# Side-chain changes in an antibody Fv against a FeoA-like domain

The binder covered a patch formed by the end of a strand, a short loop, the helix that follows it and a second helical segment. This surface belongs to a FeoA-like domain-containing protein, associated with ferrous iron transport, from unclassified Candidatus Omnitrophota.

Target sequence: MKKISLVQMKANQRGKIFEIASGSALVARLMSMGIYKGREITKLSHFALRGPVTLKVGRTVMALGHGMASKIIVEIE

Starting Fv: VH: QVQLQESGPGLVKPSETLSLTCTVSGYSITDNAQWNWIRQPFGKGLEWMGYITSSGRTSFNPSLKNRVTISRDTSKNQFSLKLSSVTAADTAVYYCARFDLRDTDYYWGQGTTVTVSS VL: DIQMTQSPSSLSASVGDRVTITCRASQDISNILNWYQQKPGKAPKLLIYYADKLQSGVPSRFSGSGSGTDYTFTISSLQPEDIATYFCQQGYSPPETFGGGTKLEIK

Predicted complex (target, then binder):
């Protein structure tokens, strides 16, 4: 099992959220969006070097700014 | 409901270790939350010192990380702070606080004043 | 570390006045910013979270706005019970950091 940030994931790669390495209030905000430790996600795309990251969480597709995405650590196979 | 109470010596000599304990009631420290120490020097702003999570993971303020240890005792429902090599600059009111991830708020203790003086 | 620069450091105003306090973050904090009220001898009380959301039970005369690095806290009509020190705090990246505070007094 390998741990990488969401920004480092490849398009269409699946993984399980291992950790959110951010301040506590950002952890809380991401949790309210369905992004929390143990949640399975799929990275869909990443625009440019520092552009937003799109991902699928359950049935929902969402976009995160690069800064937020960089703080999300994902466990991949 | 949730109550936090700091305890420990109010006076600590320079170069020694400041040691405080937070006793938690109305909530288990093993439940999903972040258990913080935050201090406020007299007439100054608040400084986050660090936390311990329900799983035992710690995070510390880098300005203090070489001097700060946070631990817990689940059988007593307590968590503790040790701050080594104290100086007068460490004189402050020390708060323990639970951060609730669902309502993005701290549940604060009363605060306890620690004075560093010879 | 993200520095939070809060201004003014102190403020004197009359009952009924509009009061404005600002915080600037040293980098983008994406609205992950809280405002606290602290009365003497007491722990801080959360008033505003996520830059502009009013905490439950907080009077509507309190509000917050801003984005990116620049944030503003407003009391629309100052009341005698609003005498306190006010702090901003970023919760975006550890270490979580606070503004230096604004001591608010009534003339």
């Amino acid at each position: 099992m390998k741990k990488i940030s969401l920004v480092q994931m490849k398009a269409n790669q699946r993984g399980k959220i291992f950790e959110i390495a951010s301040g506590s209030a950002l952890v809380a905000r991401l949790m309210s969006m369905g992004i929390y430790k143990g949640r399975e996600i799929t990275k869909l795309s990443h625009f440019a070097l520092r552009g937003p990251v799109t991902l699928k969480v359950g049935r929902t597709v969402m976009a995160l700014g690069h800064g937020m995405a960089s703080k999300i650590i994902v466990e991949i196979e | 409901q949730v109550q936090l109470q700091e305890s420990g010596p109010g006076l600590v000599k320079p170069s020694e270790t400041l040691s405080l304990t937070c006793t938690v009631s109305g909530y288990s420290i093993t439940d999903n939350a972040q258990w913080n120490w935050i201090r406020q020097p007299f007439g100054k702003g608040l400084e986050w010192m660090g936390y311990i999570t329900s799983s035992g993971r710690t995070s510390f303020n880098p300005s203090l990380k070489n001097r700060v240890t946070i631990s817990r005792d689940t059988s007593k429902n307590q968590f503790s702070l040790k701050l080594s090599s104290v100086t007068a600059a460490d004189t402050a009111v020390y708060y323990c606080a639970r951060f609730d991830l669902r309502d993005t708020d701290y549940y604060w203790g009363q605060g306890t004043t620690v004075t560093v003086s010879s | 570390d993200i520095q939070m620069t809060q201004s003014p450091s102190s403020l004197s105003a009359s009952v009924g006045d509009r009061v404005t306090i600002t915080c600037r973050a040293s980098q983008d904090i994406s609205n992950i910013l809280n405002w606290y009220q602290q009365k003497p001898g007491k722990a801080p009380k959360l008033l505003i979270y996520y830059a502009d959301k009013l905490q439950s039970g907080v009077p509507s005369r309190f509000s917050g706005s801003g984005s990116g690095t620049d944030y503003t806290f407003t009391i629309s009509s100052l009341q005698p019970e609003d005498i306190a020190t006010y702090f901003c705090q970023q919760g975006y990246s550890p270490p979580e950091t606070f503004g230096g505070g604004t001591k608010l007094e009534i003339k």

All structures were modelled, so every effect on binding is a prediction, not a measurement. Residues are numbered sequentially along each chain, not by an antibody scheme. Each step applied one or more swaps to the template, the best design up to that point.

## 1. Light-chain N31D

Light-chain Asn31, in CDR-L1, had no steady contact with the target. Predicted affinity was higher with aspartate, and this variant became the template. Asp31 grazed target Arg29, and light-chain Tyr50 gained a hydrogen bond to the target Ala25 backbone. A negative charge near the arginine probably helped.

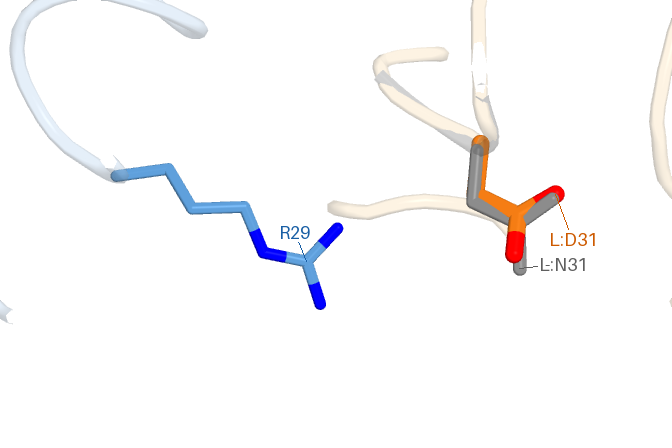
Light-chain N31D near target Arg29, with the old side chain gray, the new one orange and target residues blue. These views use one predicted model apiece and draw its polar contacts as dashes; the text goes by what most predictions agree on, which may be fewer bonds.

## 2. Light-chain Y92L

In CDR-L3, Tyr92 packed against target Leu26 and Lys71 and made a backbone-to-backbone hydrogen bond with Gly23. The swap was predicted to be severely damaging. No reliable binding mode emerged, suggesting that leucine could not replace the broad aromatic ring.

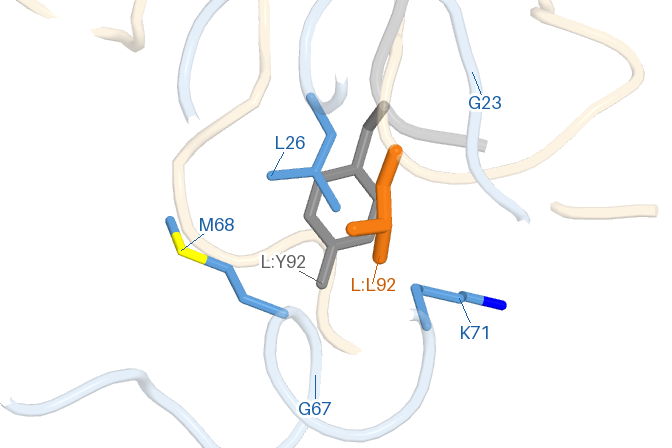
Light-chain Y92L beside target Gly23, Leu26 and Lys71.

## 3. Heavy-chain T104N + light-chain Y92R

Heavy-chain Thr104, in CDR-H3, only brushed target Ala28, while light-chain Tyr92 lay against Leu26 and Lys71. Predicted affinity was much lower. Asn104 packed on target Ala28, but Arg92 kept only the backbone bond to Gly23, and light-chain Ser93 lost its hydrogen bond to target Lys71. Losing the ring and placing a positive charge near that lysine were plausible causes, though neither swap was tested alone.

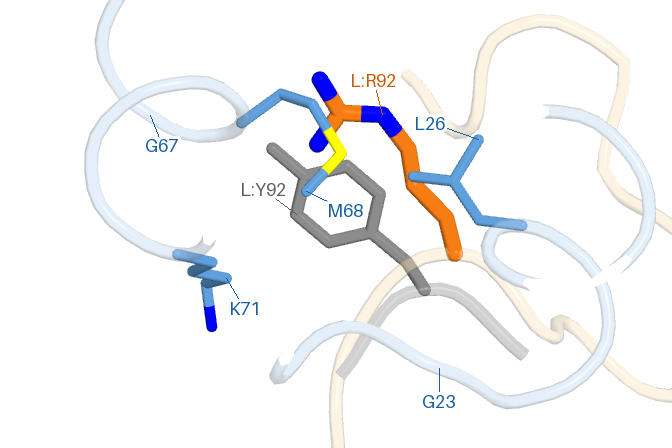
Light-chain Y92R with target Gly23, Leu26 and Lys71.

## 4. Heavy-chain R57E + L101K

Arg57 in CDR-H2 had no persistent contact in this template, and Leu101 in CDR-H3 rested on target Ala28. The pair was predicted to be highly damaging, and the Fv could not be placed with confidence. Glutamate may have been repelled by target Glu19, or lysine may have suited the nonpolar helix face poorly.

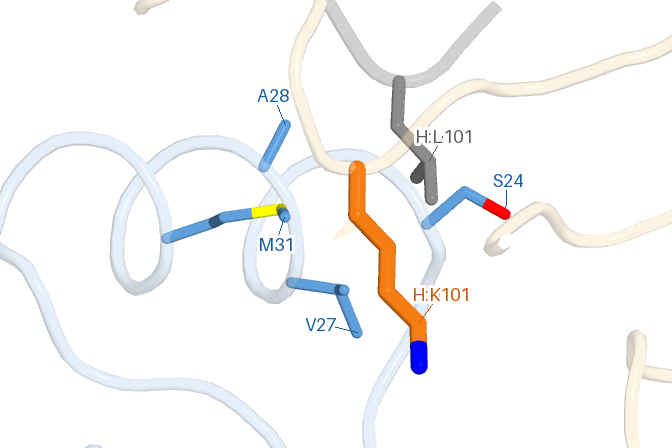
Heavy-chain L101K facing target Val27, Ala28 and Met31.

## 5. Light-chain P94H + E96S

Within CDR-L3, Pro94 sat against target Ser22, and Glu96 hydrogen-bonded to both the backbone and side chain of target Ser24. Predicted affinity fell sharply, and the modelled complex was uncertain. Serine was probably too short to reproduce the glutamate's bonds at the start of the helix, although histidine may also have interfered.

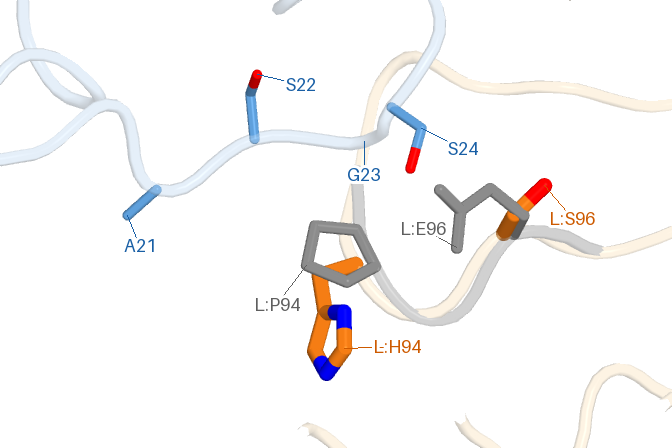
Light-chain P94H + E96S, overlaid on the template's pose, near target Ser22 and Ser24.

## 6. Light-chain Y92R + P94R

Tyr92 contacted target Gly23, Leu26 and Lys71, and Pro94 contacted Ser22. Two arginines here were predicted to be very damaging. With no dependable structure the cause stayed unclear, but long, charged side chains seemed a poor substitute for the packing of these two rings.

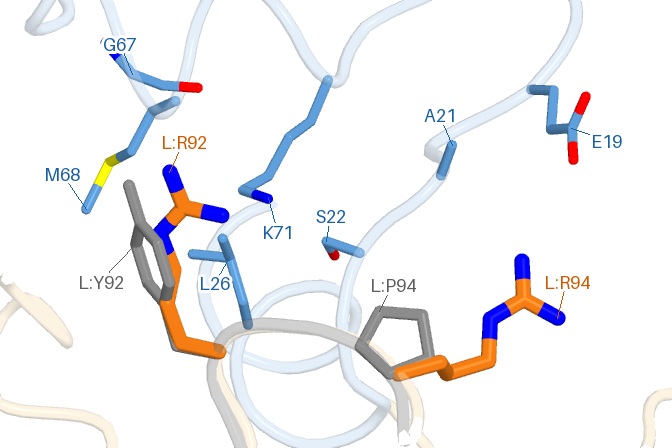
Light-chain Y92R + P94R, overlaid on the template's pose, with target Ser22, Leu26 and Lys71.

## 7. Light-chain Y50V + Y92I

Tyr50 in CDR-L2 packed on target Ala25 and Arg29 and hydrogen-bonded to both backbones; Tyr92 covered Leu26 and Lys71. The variant had far lower predicted affinity and no well-defined pose. Smaller branched residues presumably left gaps, and valine lacked the hydroxyl of Tyr50.

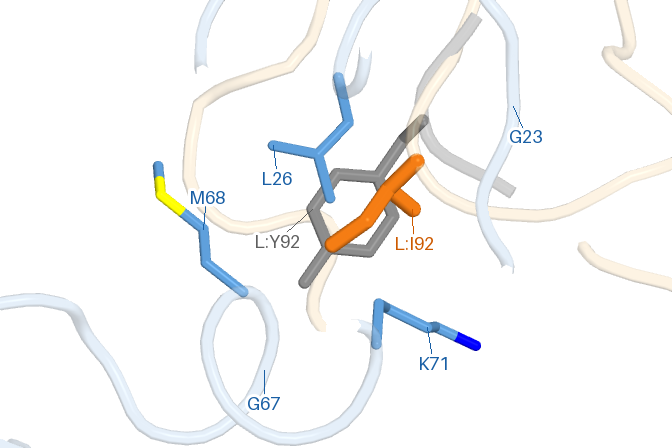
Light-chain Y92I next to target Gly23, Leu26 and Lys71.

## 8. Light-chain I32T

Ile32 in CDR-L1 fitted against target Ala25, Leu26 and Arg29. Threonine was predicted to be strongly damaging. It still touched Ala25 and Leu26 but not Arg29, and the hydrogen bond from heavy-chain Gln34 to target Ser24 gave way to packing. A polar hydroxyl was probably costly on this largely hydrophobic patch.

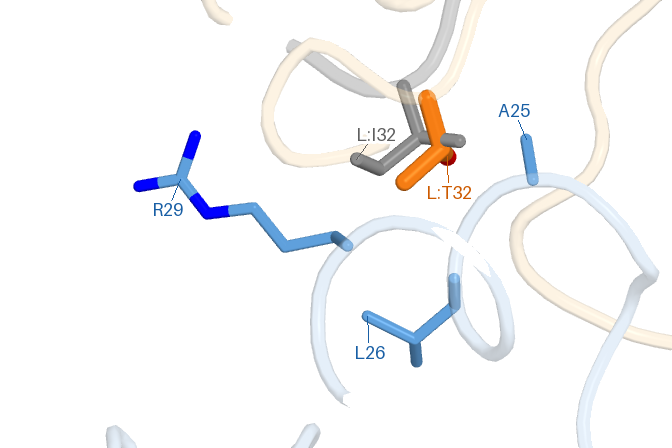
Light-chain I32T against target Ala25, Leu26 and Arg29.

## 9. Heavy-chain T104V + light-chain P94I

Heavy-chain Thr104 made marginal contact with target Ala28, and light-chain Pro94 lay on Ser22. Together the swaps were predicted to be advantageous, and both entered the template. Val104 packed on target Ala25 and Ala28, Ile94 kept the Ser22 contact, and light-chain Glu96 added packing on target Ser24. Closer nonpolar contact may explain the gain, which could not be assigned to either swap.

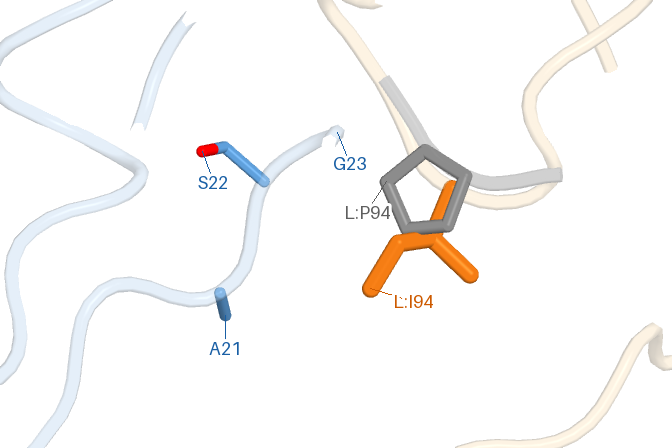
Light-chain P94I along target Ala21, Ser22 and Gly23.

## 10. Light-chain I32K

Ile32 still packed against target Ala25, Leu26 and Arg29. With lysine, predicted affinity dropped steeply, and no convincing complex formed. The swap would have put a positive charge on a hydrophobic patch beside an arginine, a likely double penalty.

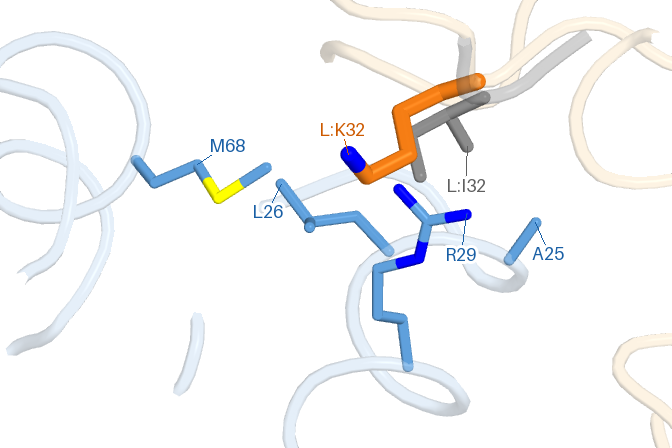
Light-chain I32K, overlaid on the template's pose, with target Ala25, Leu26 and Arg29.

## 11. Heavy-chain S59F + R102Y

Neither Ser59 in CDR-H2 nor Arg102 in CDR-H3 touched the target consistently. Predicted affinity rose, and the pair was carried forward. Phe59 packed on target Glu19 and Ala21, and Tyr102 on Met31. Heavy-chain Tyr51 gained a hydrogen bond to the target Ser22 backbone, while heavy-chain Gln34 lost its bond to target Ser24. The rings likely helped by covering more surface at both edges of the site.

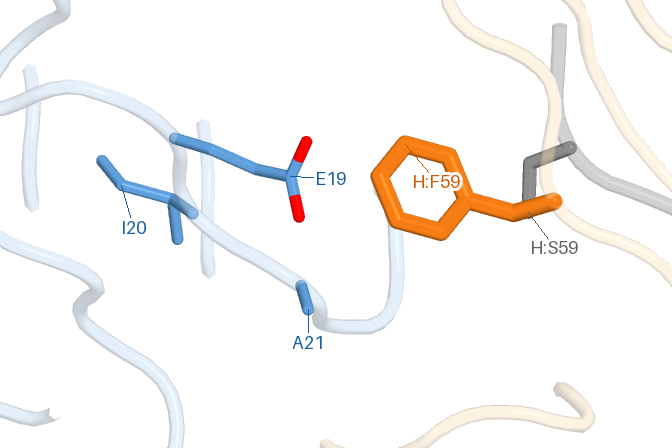
Heavy-chain S59F over target Glu19, Ile20 and Ala21.

## 12. Light-chain I94V

Ile94 rested on target Ser22. Valine was predicted to be tolerated, with no clear gain, so the template kept isoleucine. Val94 only skimmed target Ala21, Ser22 and Gly23, suggesting that tight packing here mattered little.

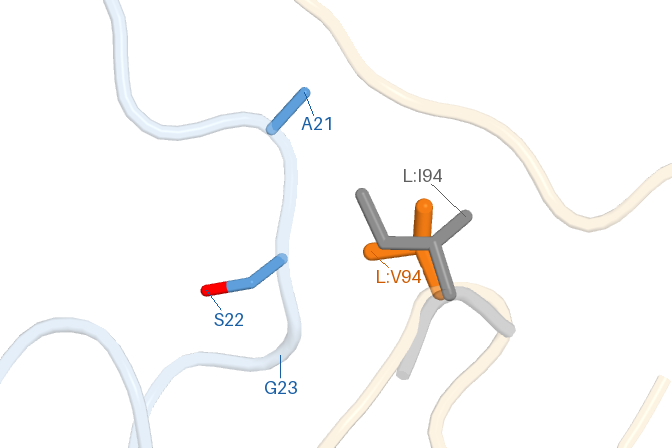
Light-chain I94V beside target Ala21, Ser22 and Gly23.

## 13. Light-chain I32Y

This step replaced the isoleucine lying on target Ala25, Leu26 and Arg29 with tyrosine. Predicted affinity was far lower. Tyr32 kept those contacts and reached target Met68, but light-chain Tyr50 and heavy-chain Phe99 both lost contact with target Ala25. The bulky ring apparently disturbed its neighbours' fit against the helix.

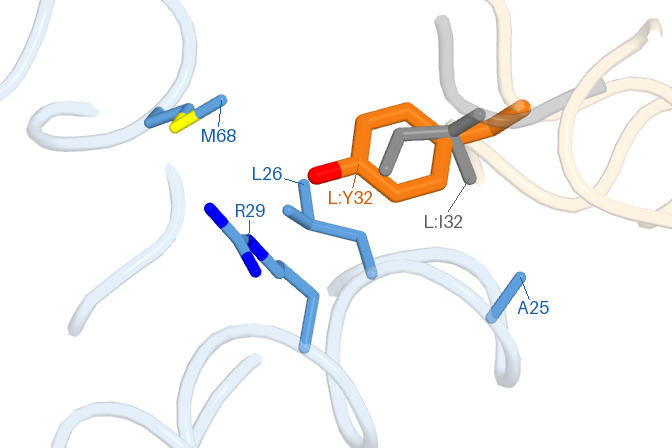
Light-chain I32Y among target Ala25, Leu26, Arg29 and Met68.

## 14. Heavy-chain Y102R + light-chain G91D

Heavy-chain Tyr102 packed on target Met31, and the backbone of light-chain Gly91, in CDR-L3, hydrogen-bonded to those of target Ala25 and Leu26. The combination was predicted to be damaging. Arg102 made no lasting contact. Asp91 bonded to the target Ser24 and Ala25 backbones and kept the Leu26 bond, while light-chain Glu96 stopped packing on target Gly23. The lost Met31 contact, or an acid crowded near Glu96, may have outweighed the new bonds.

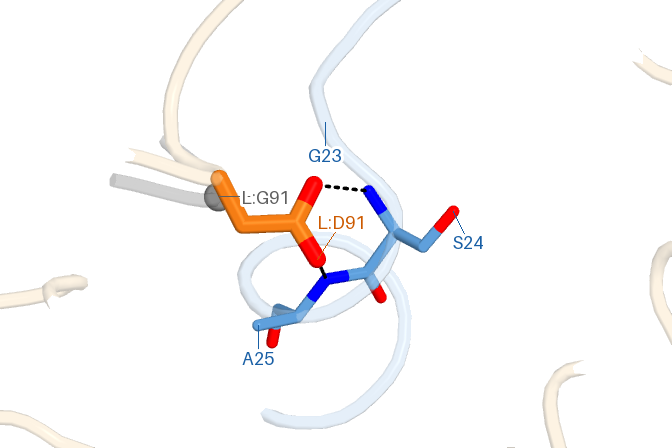
Light-chain G91D at target Gly23, Ser24 and Ala25.

## 15. Heavy-chain R57N

In this template, Arg57 formed a salt bridge with target Glu19. Predicted affinity was essentially unchanged with asparagine, and arginine stayed. Asn57 hydrogen-bonded to the same glutamate, so a neutral donor appeared sufficient.

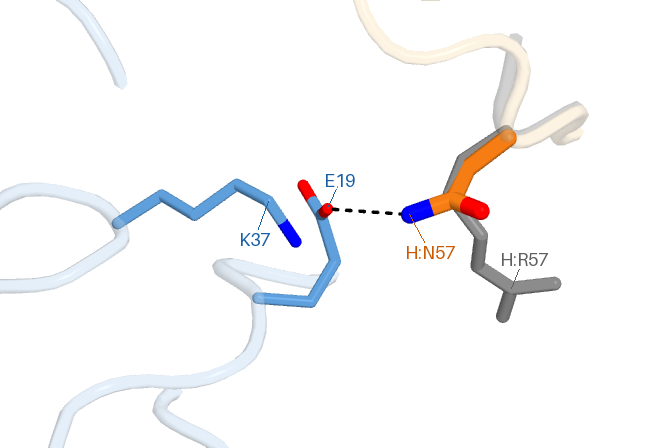
Heavy-chain R57N with target Glu19 and Lys37.

## 16. Light-chain I32V + Y92F

Ile32 touched target Ala25, Leu26 and Arg29. Tyr92 packed on target Leu26, Met68 and Lys71 and bonded to the Gly23 and Met68 backbones. The pair was predicted to be tolerated, leaving the template as it was. Val32 lost Arg29, and light-chain Gly91 lost its bond to target Ala25. Phe92 gave up the Met68 bond but kept its packing and added Gly67. The ring at 92 thus seemed more important than its hydroxyl, and nonpolar character at 32 more important than reaching Arg29.

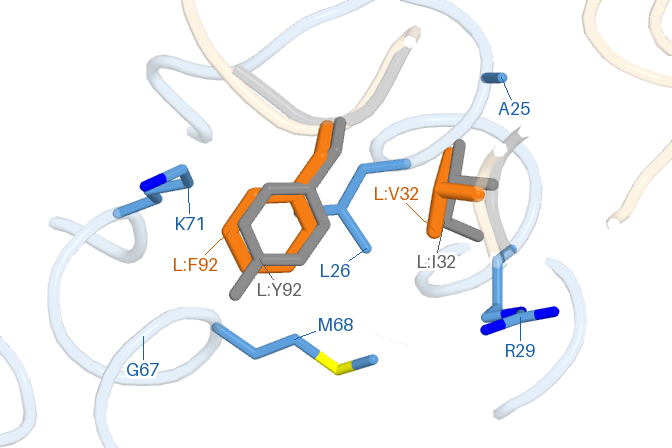
Light-chain I32V + Y92F around target Ala25, Leu26, Arg29, Met68 and Lys71.

## 17. Heavy-chain Y51R + V104S

Tyr51 in CDR-H2 hydrogen-bonded to the target Ser22 backbone, and Val104 by now only grazed Ala25 and Ala28. Predicted affinity stayed about level, and neither swap was adopted. Arg51 preserved the Ser22 bond and added one to target Ser24, while Ser104 lightly touched Ala28. Both positions may be permissive, or the effects may have cancelled.

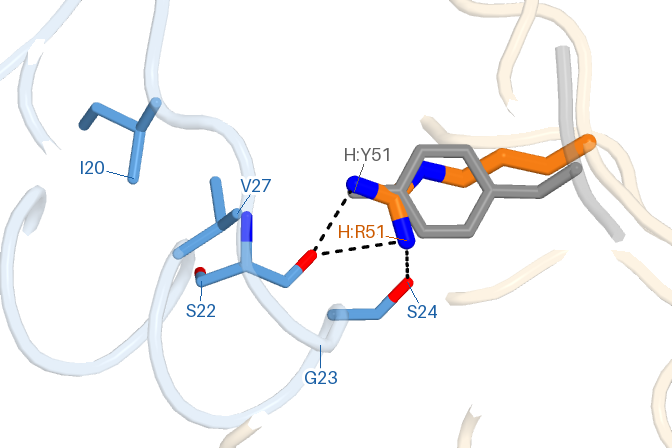
Heavy-chain Y51R near target Ser22 and Ser24.

## The resulting design

The best design came from step 11 and carried heavy-chain S59F + R102Y + T104V and light-chain N31D + P94I. Its interface was modelled with confidence, and its predicted affinity was far higher than that of the starting Fv.

Final Fv: VH: QVQLQESGPGLVKPSETLSLTCTVSGYSITDNAQWNWIRQPFGKGLEWMGYITSSGRTFFNPSLKNRVTISRDTSKNQFSLKLSSVTAADTAVYYCARFDLYDVDYYWGQGTTVTVSS VL: DIQMTQSPSSLSASVGDRVTITCRASQDISDILNWYQQKPGKAPKLLIYYADKLQSGVPSRFSGSGSGTDYTFTISSLQPEDIATYFCQQGYSIPETFGGGTKLEIK

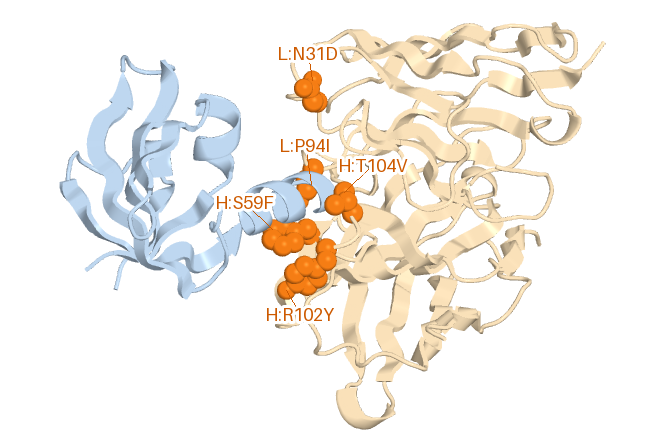
The final complex, with the target pale blue, the binder pale orange and side chains that differ from the start as orange spheres.

## What the predictions favored

The light chain carried the most sensitive contacts. The predictions favored a compact, branched, nonpolar residue at position 32 against target Ala25 and Leu26, and an aromatic ring at 92 against Leu26, Met68 and Lys71. Light-chain Tyr50, Gly91 and Glu96 hydrogen-bonded to the target's helix backbone and appeared worth keeping, although each was changed only alongside another residue. An acid at light-chain 31, near target Arg29, was favored, and either isoleucine or valine served at 94.

On the heavy chain, Phe99 and Leu101 covered the target helix from Ser24 to Met31. Aromatic residues at 59 and 102 were favored as a pair, extending the interface over target Glu19, Ala21 and Met31. Arginine or asparagine served at 57 opposite target Glu19, and positions 51 and 104 appeared more flexible.

The predictions argued against polar, positively charged or bulky residues at light-chain 32, and against removing the ring at light-chain 92. Extra contacts did not ensure higher predicted affinity when existing ones were lost along the way.